A tyrosine on a beta strand, with a lysine two residues before it, marks the middle of the binding site on our target, a CarD-like/TRCF RNAP-interacting domain-containing protein from unclassified Lachnospiraceae.

Target sequence: MFQKKDIIYSETIGVCVVDDIVKLADNKKDTYQYYLLRSVAERKKKAYIPVENHTVQLRRLMTLQEAVAVQKEPDYEKKDTLVKGEVQYVIENSKNGERLTENNKMIVQNS

Starting design, an 86-residue minibinder: GEIYINLEKELSEEEFKKLYEKLKKLYKENPKAKRIYINLEKKFSKKNIDELYKVHEEAAKEVGKEEMELIVILDGLPYIEVKENQ

Backbone model:
Amino acid sequence: MFQKKDIIYSETIGVCVVDDIVKLADNKKDTYQYYLLRSVAERKKKAYIPVENHTVQLRRLMTLQEAVAVQKEPDYEKKDTLVKGEVQYVIENSKNGERLTENNKMIVQNS
Amino acid sequence: GEIYINLEKELSEEEFKKLYEKLKKLYKENPKAKRIYINLEKKFSKKNIDELYKVHEEAAKEVGKEEMELIVILDGLPYIEVKENQ
């Protein structure tokens, strides 16, 4: 279960923030918990997704190492726009992004 | 009051044009509404969801209600009824 302020990936809106977790009621007084998700790239884009039994795939972001590997794939430019946005987000927002990328290049060149 | 719309399936280009006209009417007729919820009974493609936001923004701009916030409810759970603003 994700928490408020978590940054996650949704297959329909990409990298998003869990702005809130709310209880929404239908007209039969049944309540359901929902994540209120807001796109990082398009801040006006918001979605409610059920906490349980959601068919929209939600997951944590890929690691920096995974993002770098995906970016090096031959067909990267043909990848899903939301996945490319995730890769770009992870690389730009990693505390170790420049160091890890430079270390990989230096290790390969020095070996 | 807030506005609630349910969509059972993805929309064609023609259906988006009809939605645009319907949204303009709803936004004009509900001057106190600040939020619209669109419930999707099943998963829509990114292209269709992007078009929902675009049609919403264009309709809201056309009638001078750019403050109207669209929230999409994904995954086809029961309708979420919201209170009318009183």

Every structure and effect here is computed by a prediction model, and binding has not been measured.

That tyrosine is target Tyr48. The binder's third strand pairs with the backbone of target Lys46 and Tyr48, while its second helix lies against target Thr12, Lys45 and Leu82. Each trial mutates the best design so far, and only improvements are carried forward.

Problem: How does Y37V+I71Y, on the binder's second and third strands, affect the complex?

Solution: The pair is predicted to destabilize it. Binder Val37 loses the tyrosine's packing against target Tyr48. Binder Tyr71 keeps the isoleucine's partners, target Lys46 and Tyr48, and adds Leu36. Nearby, binder Arg35 gains a hydrogen bond to Tyr48, but binder Glu69 stops packing against target Lys46. The gains apparently fall short of the losses.

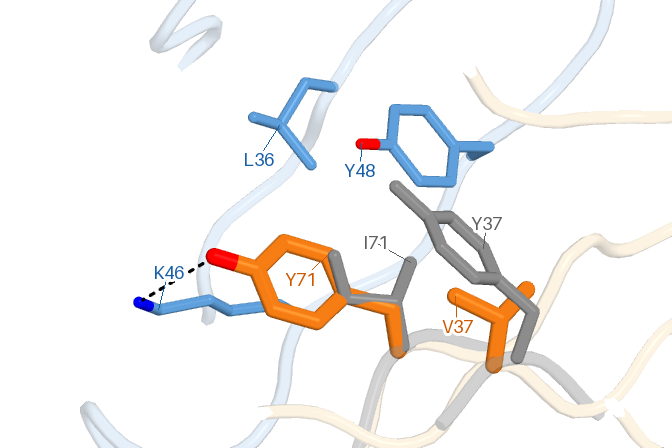
Y37V+I71Y beside target Leu36, Lys46 and Tyr48, with old side chains gray, new ones orange and target residues blue. In every panel, a dashed line is a polar contact in that particular model; a bond that most other predictions lack is treated as absent in the text.

Problem: What follows from Y53H+D75I, in the second helix and the loop after the third strand?

Solution: Strong destabilization is predicted, and the binder cannot be placed reliably. Beforehand, binder Tyr53 rests on target Lys45 and hydrogen-bonds to the backbone of target Lys46, while binder Asp75 hydrogen-bonds to target Thr55 and Val56. An isoleucine side chain cannot make such bonds and histidine has less reach than tyrosine, so either mutation could be responsible.

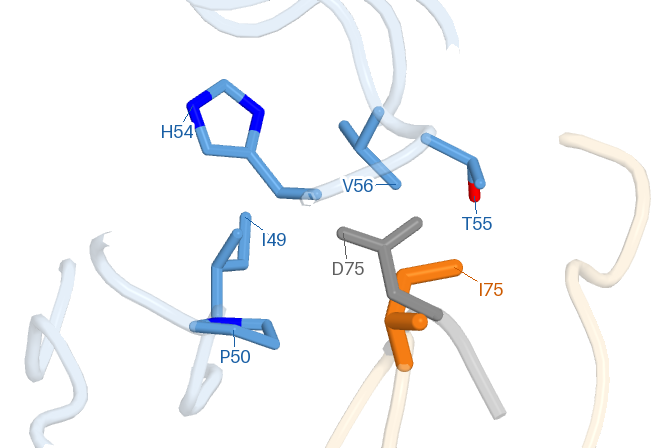
D75I with target Pro50, His54, Thr55 and Val56.

Problem: What happens when L74D puts a charge on the third strand?

Solution: It is predicted to stabilize the complex and is kept. Binder Leu74 lies against target Ala47, Ile49 and Val56. Aspartate retains the Ile49 contact and the backbone pairing with target Tyr48, and adds a hydrogen bond to target Thr12. Although neighboring binder Asp75 loses some contact with target Thr55 and Val56, a short polar partner for the Thr12 hydroxyl seems worth the trade.

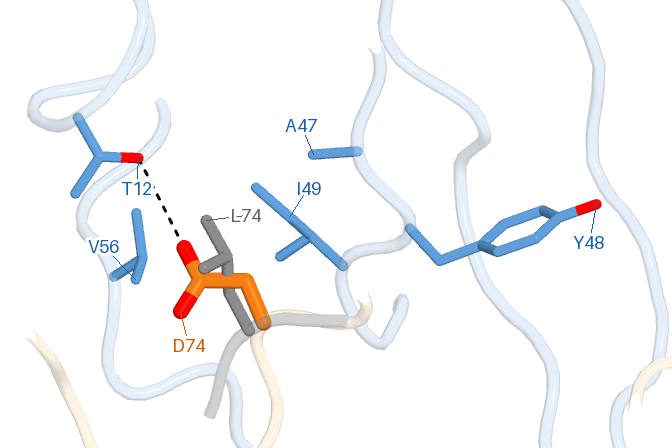
L74D among target Thr12, Ala47, Tyr48, Ile49 and Val56.

Problem: How does D50S+E81K, in the second helix and the final loop, fare?

Solution: The complex is predicted to be more stable, so both mutations stay. Binder Ser50 gives up a salt bridge to target Lys45, and position 81 goes from a backbone hydrogen bond with target Ala25 to merely brushing Ala25 and Asn27. These losses do not explain the result, but a new salt bridge between binder Lys46 and target Asp80 may contribute.

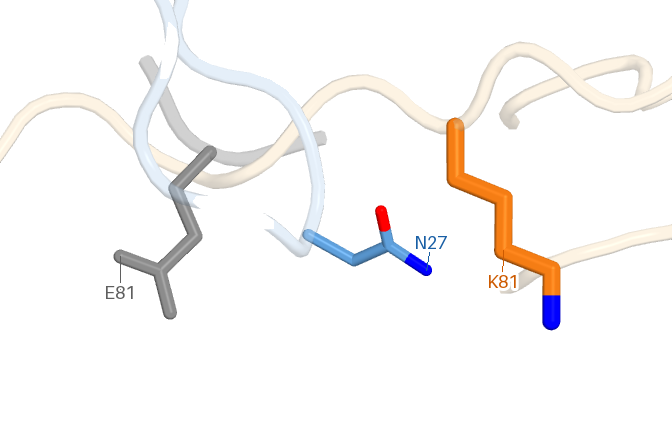
E81K near target Asn27, with the old binder laid onto the new pose.

Problem: What do the loop mutations K43I+G76D do?

Solution: They are predicted to destabilize the complex greatly, leaving no dependable binding arrangement. Isoleucine cannot replace the salt bridge from binder Lys43 to target Glu11. Binder Gly76 only grazes target Thr55, but aspartate there might strain the loop or repel binder Asp74 and Asp75. The two effects cannot be separated.

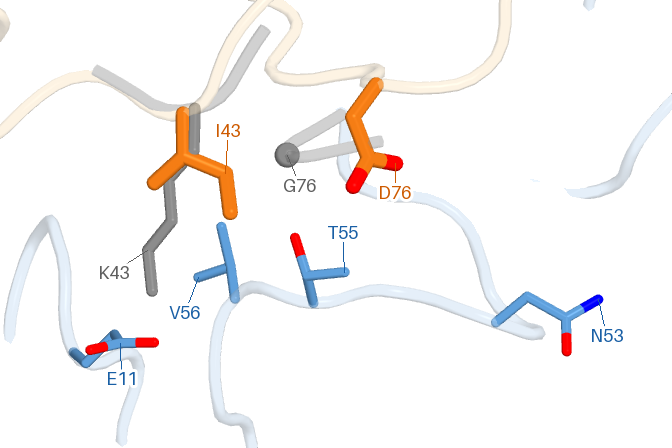
K43I+G76D laid onto the earlier pose, with target Glu11, Asn53, Thr55 and Val56.

Problem: K46L+E57Q removes two charges from the second helix; with what result?

Solution: The prediction is a much less stable complex with an uncertain pose. Binder Lys46 lies against target Thr12 and Leu82 and pairs its charge with target Asp80, whereas leucine could offer only packing. Binder Glu57 hardly reaches target Lys44, making the lysine the likelier loss, though this trial does not isolate it.

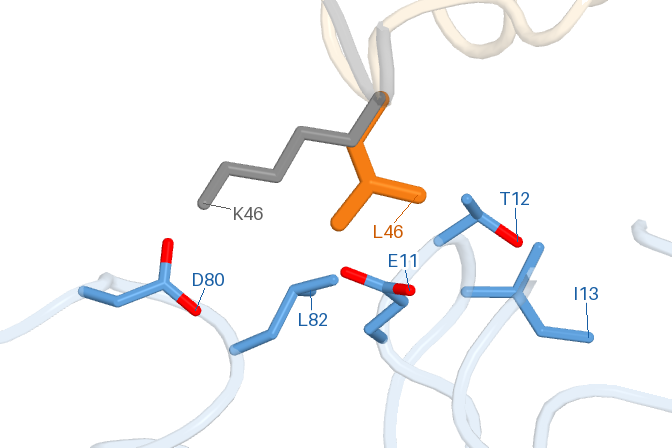
K46L laid onto the earlier pose, near target Thr12, Asp80 and Leu82.

Problem: How does the complex respond to I49L+I71E, in the second helix and third strand?

Solution: It is predicted to be severely destabilized, and no trustworthy pose emerges. Before mutation, binder Ile49 touches target Thr12, and binder Ile71 nestles among target Leu36, Lys46, Ala47 and Tyr48. Burying a carboxylate in this largely nonpolar patch is probably costly, although leucine's different branching at 49 may matter too.

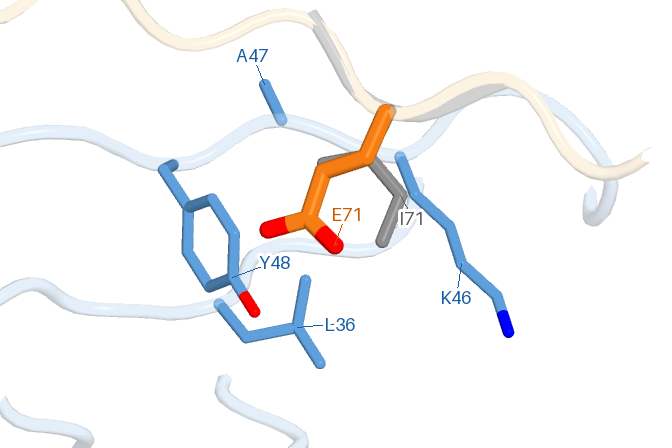
I71E laid onto the earlier pose, among target Leu36, Lys46, Ala47 and Tyr48.

Problem: What is the effect of Y37F+V72L, on the second and third strands?

Solution: Predicted stability is essentially unchanged, and the pair is not kept. Binder Phe37 meets target Tyr48 as tyrosine does, suggesting that the hydroxyl is dispensable. Binder Leu72 preserves the hydrogen bonds to target Lys46 and Tyr48, which use only backbone atoms. Binder Ile71 loses touch with target Leu36.

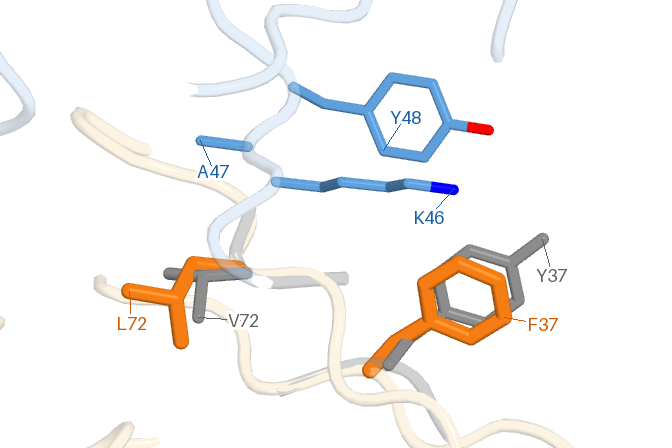
Y37F+V72L beside target Lys46, Ala47 and Tyr48.

Problem: What if E69Y+D74F replaces two acids on the third strand with aromatic residues?

Solution: This is predicted to destabilize the complex sharply. Binder Tyr69 lies against target Lys44 and Lys46 but forfeits the glutamate's salt bridge to the latter. Binder Phe74 touches target Thr12, Ala47, Ile49 and Val56, yet cannot hydrogen-bond to Thr12. The bridge from binder Lys43 to target Glu11 also disappears. Added packing seems a poor substitute for these polar links.

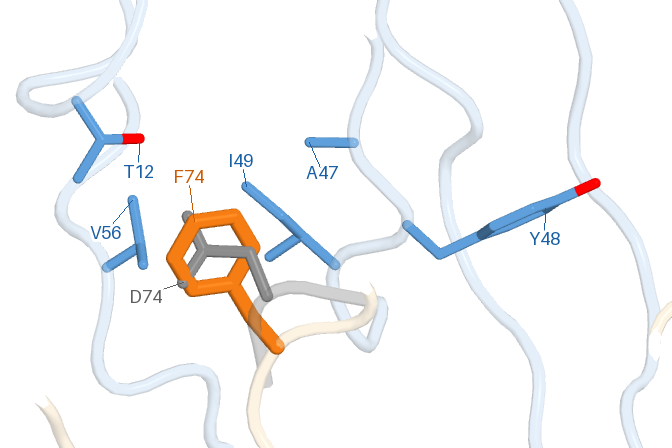
D74F among target Thr12, Ala47, Tyr48, Ile49 and Val56.

Problem: Where does K47E+L52M, in the second helix, lead?

Solution: The pair is predicted to stabilize the complex and joins the best design so far. Neither binder position makes lasting contact with the target, before or after. Binder Asp75 regains a hydrogen bond to the backbone of target Thr55, but the contacts offer no direct explanation.

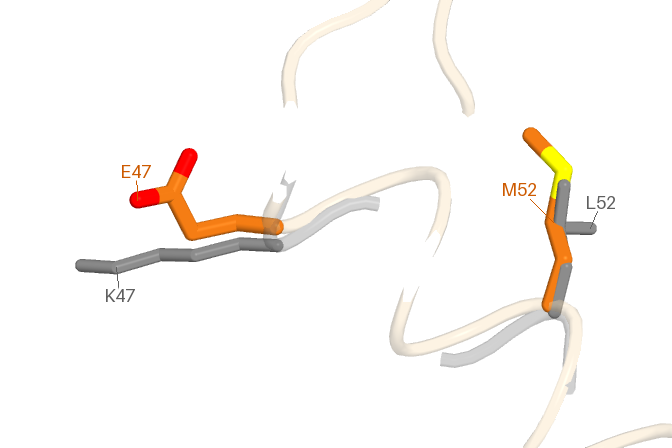
K47E+L52M, with no target residue close enough to draw.

Problem: What does Y53T do on its own in the second helix?

Solution: A large destabilization is predicted. Binder Thr53 scarcely reaches target Lys45 and lacks the tyrosine's hydrogen bond to the backbone of target Lys46. Binder Ile71 also slips off target Leu36. Threonine has a hydroxyl too, so the tyrosine's length and broad ring probably matter, which fits the earlier trial containing histidine.

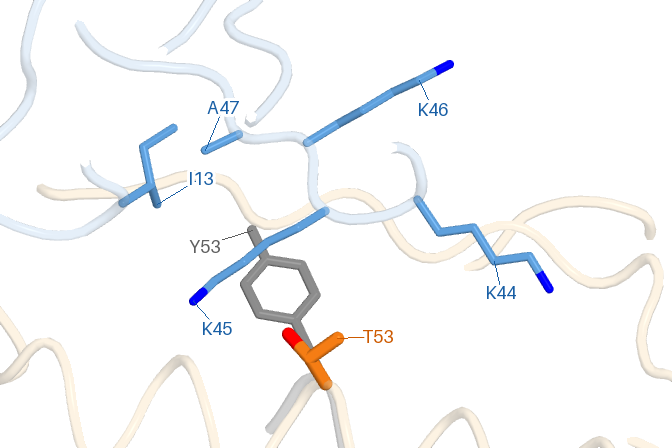
Y53T with target Ile13, Lys44, Lys45, Lys46 and Ala47.

Problem: How does I49P, in the same helix, turn out?

Solution: Proline is predicted to destabilize the complex greatly. It touches target Thr12 as isoleucine does. Elsewhere, binder Lys46 loses target Leu82, while binder Asp74 gains target Val56. These shifts hardly account for the effect; more plausibly, proline disturbs the helix because it lacks a backbone amide hydrogen.

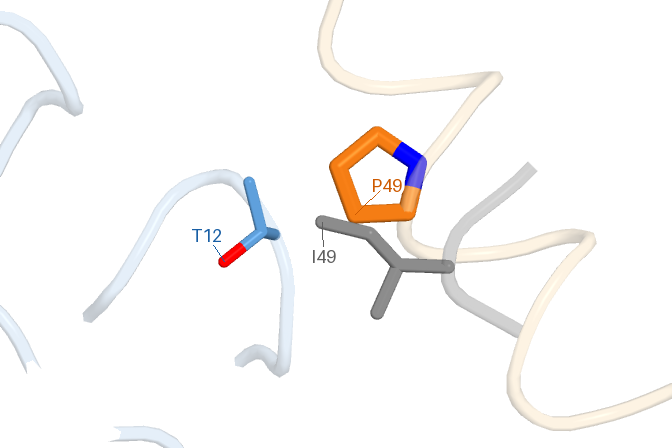
I49P next to target Thr12.

Problem: What comes of E69M+V72I, on the third strand?

Solution: The complex is predicted to be far less stable. Binder Met69 still lies along target Lys46, but without the salt bridge, and binder Ile72 maintains the backbone pairing. Binder Ile71 and Ile80 lose target Leu36 and Tyr34, respectively, while binder Asp75 gains packing against target Thr55. The missing charge is a reasonable suspect, though extra bulk at 72 cannot be excluded.

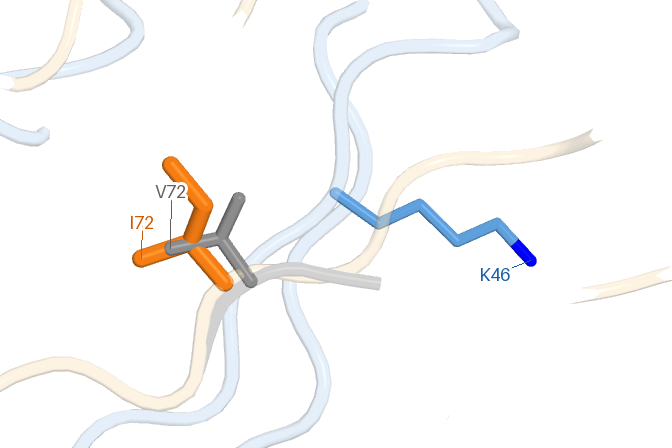
V72I beside target Lys46.

Problem: How does I80M+K83L, in the final loop, change things?

Solution: Stabilization is predicted, and both mutations are carried forward. Binder Met80 keeps the isoleucine's contacts with target Leu24, Ala25 and Tyr34 and extends to Asp26. Where binder Lys83 only skims the surface, Leu83 settles against target Lys23, Leu24 and Ala25 and forms a backbone hydrogen bond with Lys23. Together they appear to fasten the binder's tail along this target strand.

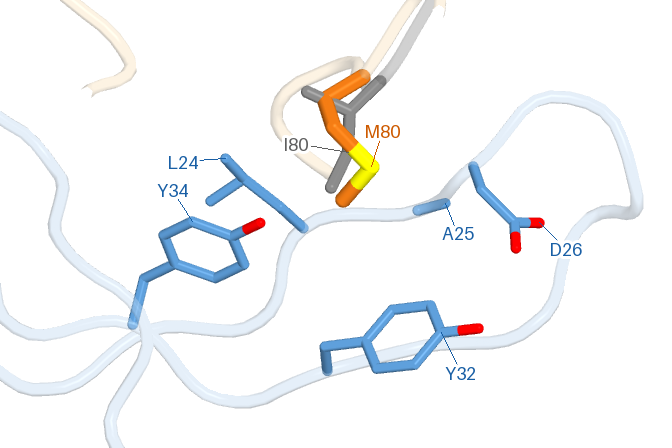
I80M with target Leu24, Ala25, Asp26, Tyr32 and Tyr34.

Problem: What results from E69K+D74E, on the third strand?

Solution: The pair is predicted to destabilize the complex strongly, and the binder adopts a different pose. Binder Lys69 meets target Asp26 and Tyr32 in place of target Lys46. Binder Glu74 holds no stable contact, losing the hydrogen bonds to target Thr12 and Tyr48. Repulsion between the lysines, an overlong acid at 74, or both could drive the move.

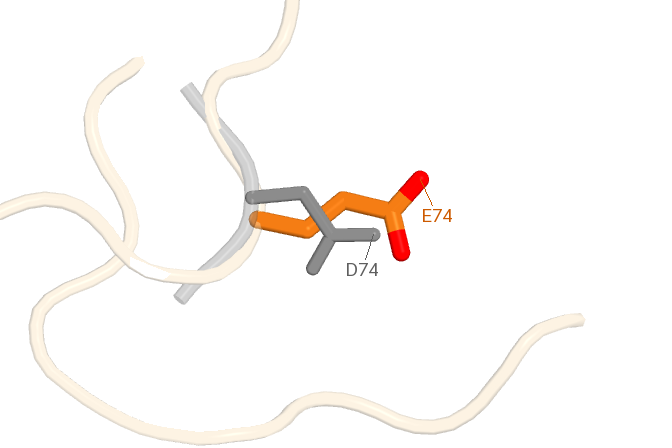
D74E, with the old binder laid onto the new pose and no target residue close enough to draw.

Problem: What is the outcome of I49H+D75R, in the second helix and the loop after the third strand?

Solution: Predicted stability falls steeply. Binder His49 still touches target Thr12. Binder Arg75 keeps a hydrogen bond to target Thr55 and adds others to target Asn53 and Tyr34, but loses the one to the Thr55 backbone. Binder Lys43 loses its bridge to target Glu11, and binder Lys46 shifts from target Thr12 and Leu82 to Glu11. Either mutation might be unseating the helix.

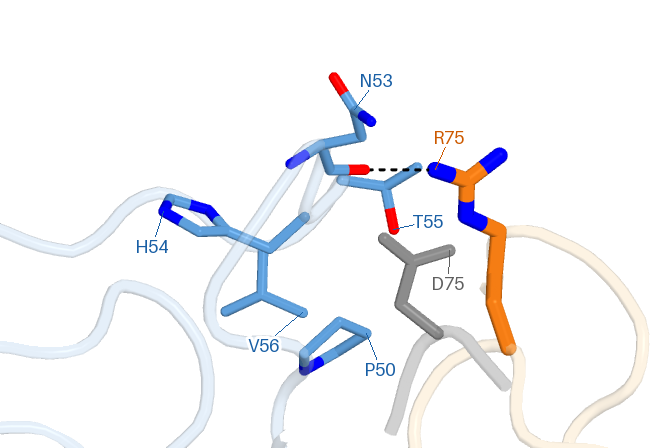
D75R with target Pro50, Asn53, His54, Thr55 and Val56.

The best design overall carries K47E+D50S+L52M+L74D+I80M+E81K+K83L. It is predicted to form a far more stable complex than the starting design, with a confidently modelled interface.

Final sequence: GEIYINLEKELSEEEFKKLYEKLKKLYKENPKAKRIYINLEKKFSKENISEMYKVHEEAAKEVGKEEMELIVIDDGLPYMKVLENQ

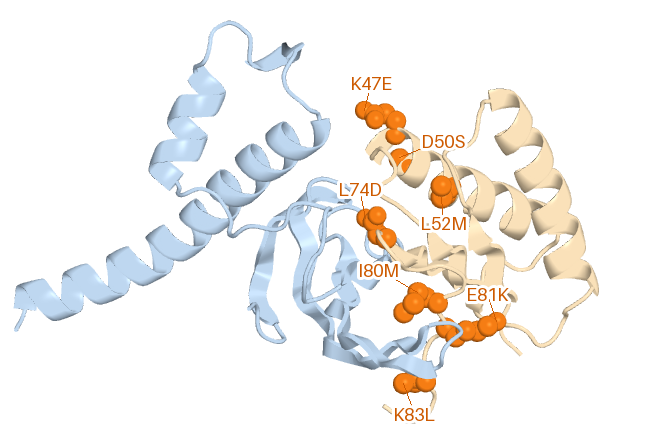
The final complex, with the target pale blue, the binder pale orange and side chains that differ from the start as orange spheres.

The predictions favor a binder strand that pairs with target Lys46 and Tyr48 through the backbone of positions 72 and 74. Around it, they favor nonpolar Ile71, an aromatic ring at 37 against target Tyr48, Glu69 opposite target Lys46, and short acids at 74 and 75 that hydrogen-bond to target Thr12 and Thr55.

In and beside the binder's second helix, the preferred residues are Tyr53 against target Lys45, Ile49 against target Thr12, and lysines at 43 and 46 facing target Glu11 and Asp80. In the tail, nonpolar Met80 and Leu83 cover the region around target Leu24.

Single mutations support the choices at binder positions 49, 53 and 74, while the rest are inferred from paired mutations and contacts. With that caution, the predictions argue against proline in the helix, a shorter side chain at 53, a charge at 71, and trading the polar links at 43, 46, 69, 74 and 75 for hydrophobic bulk.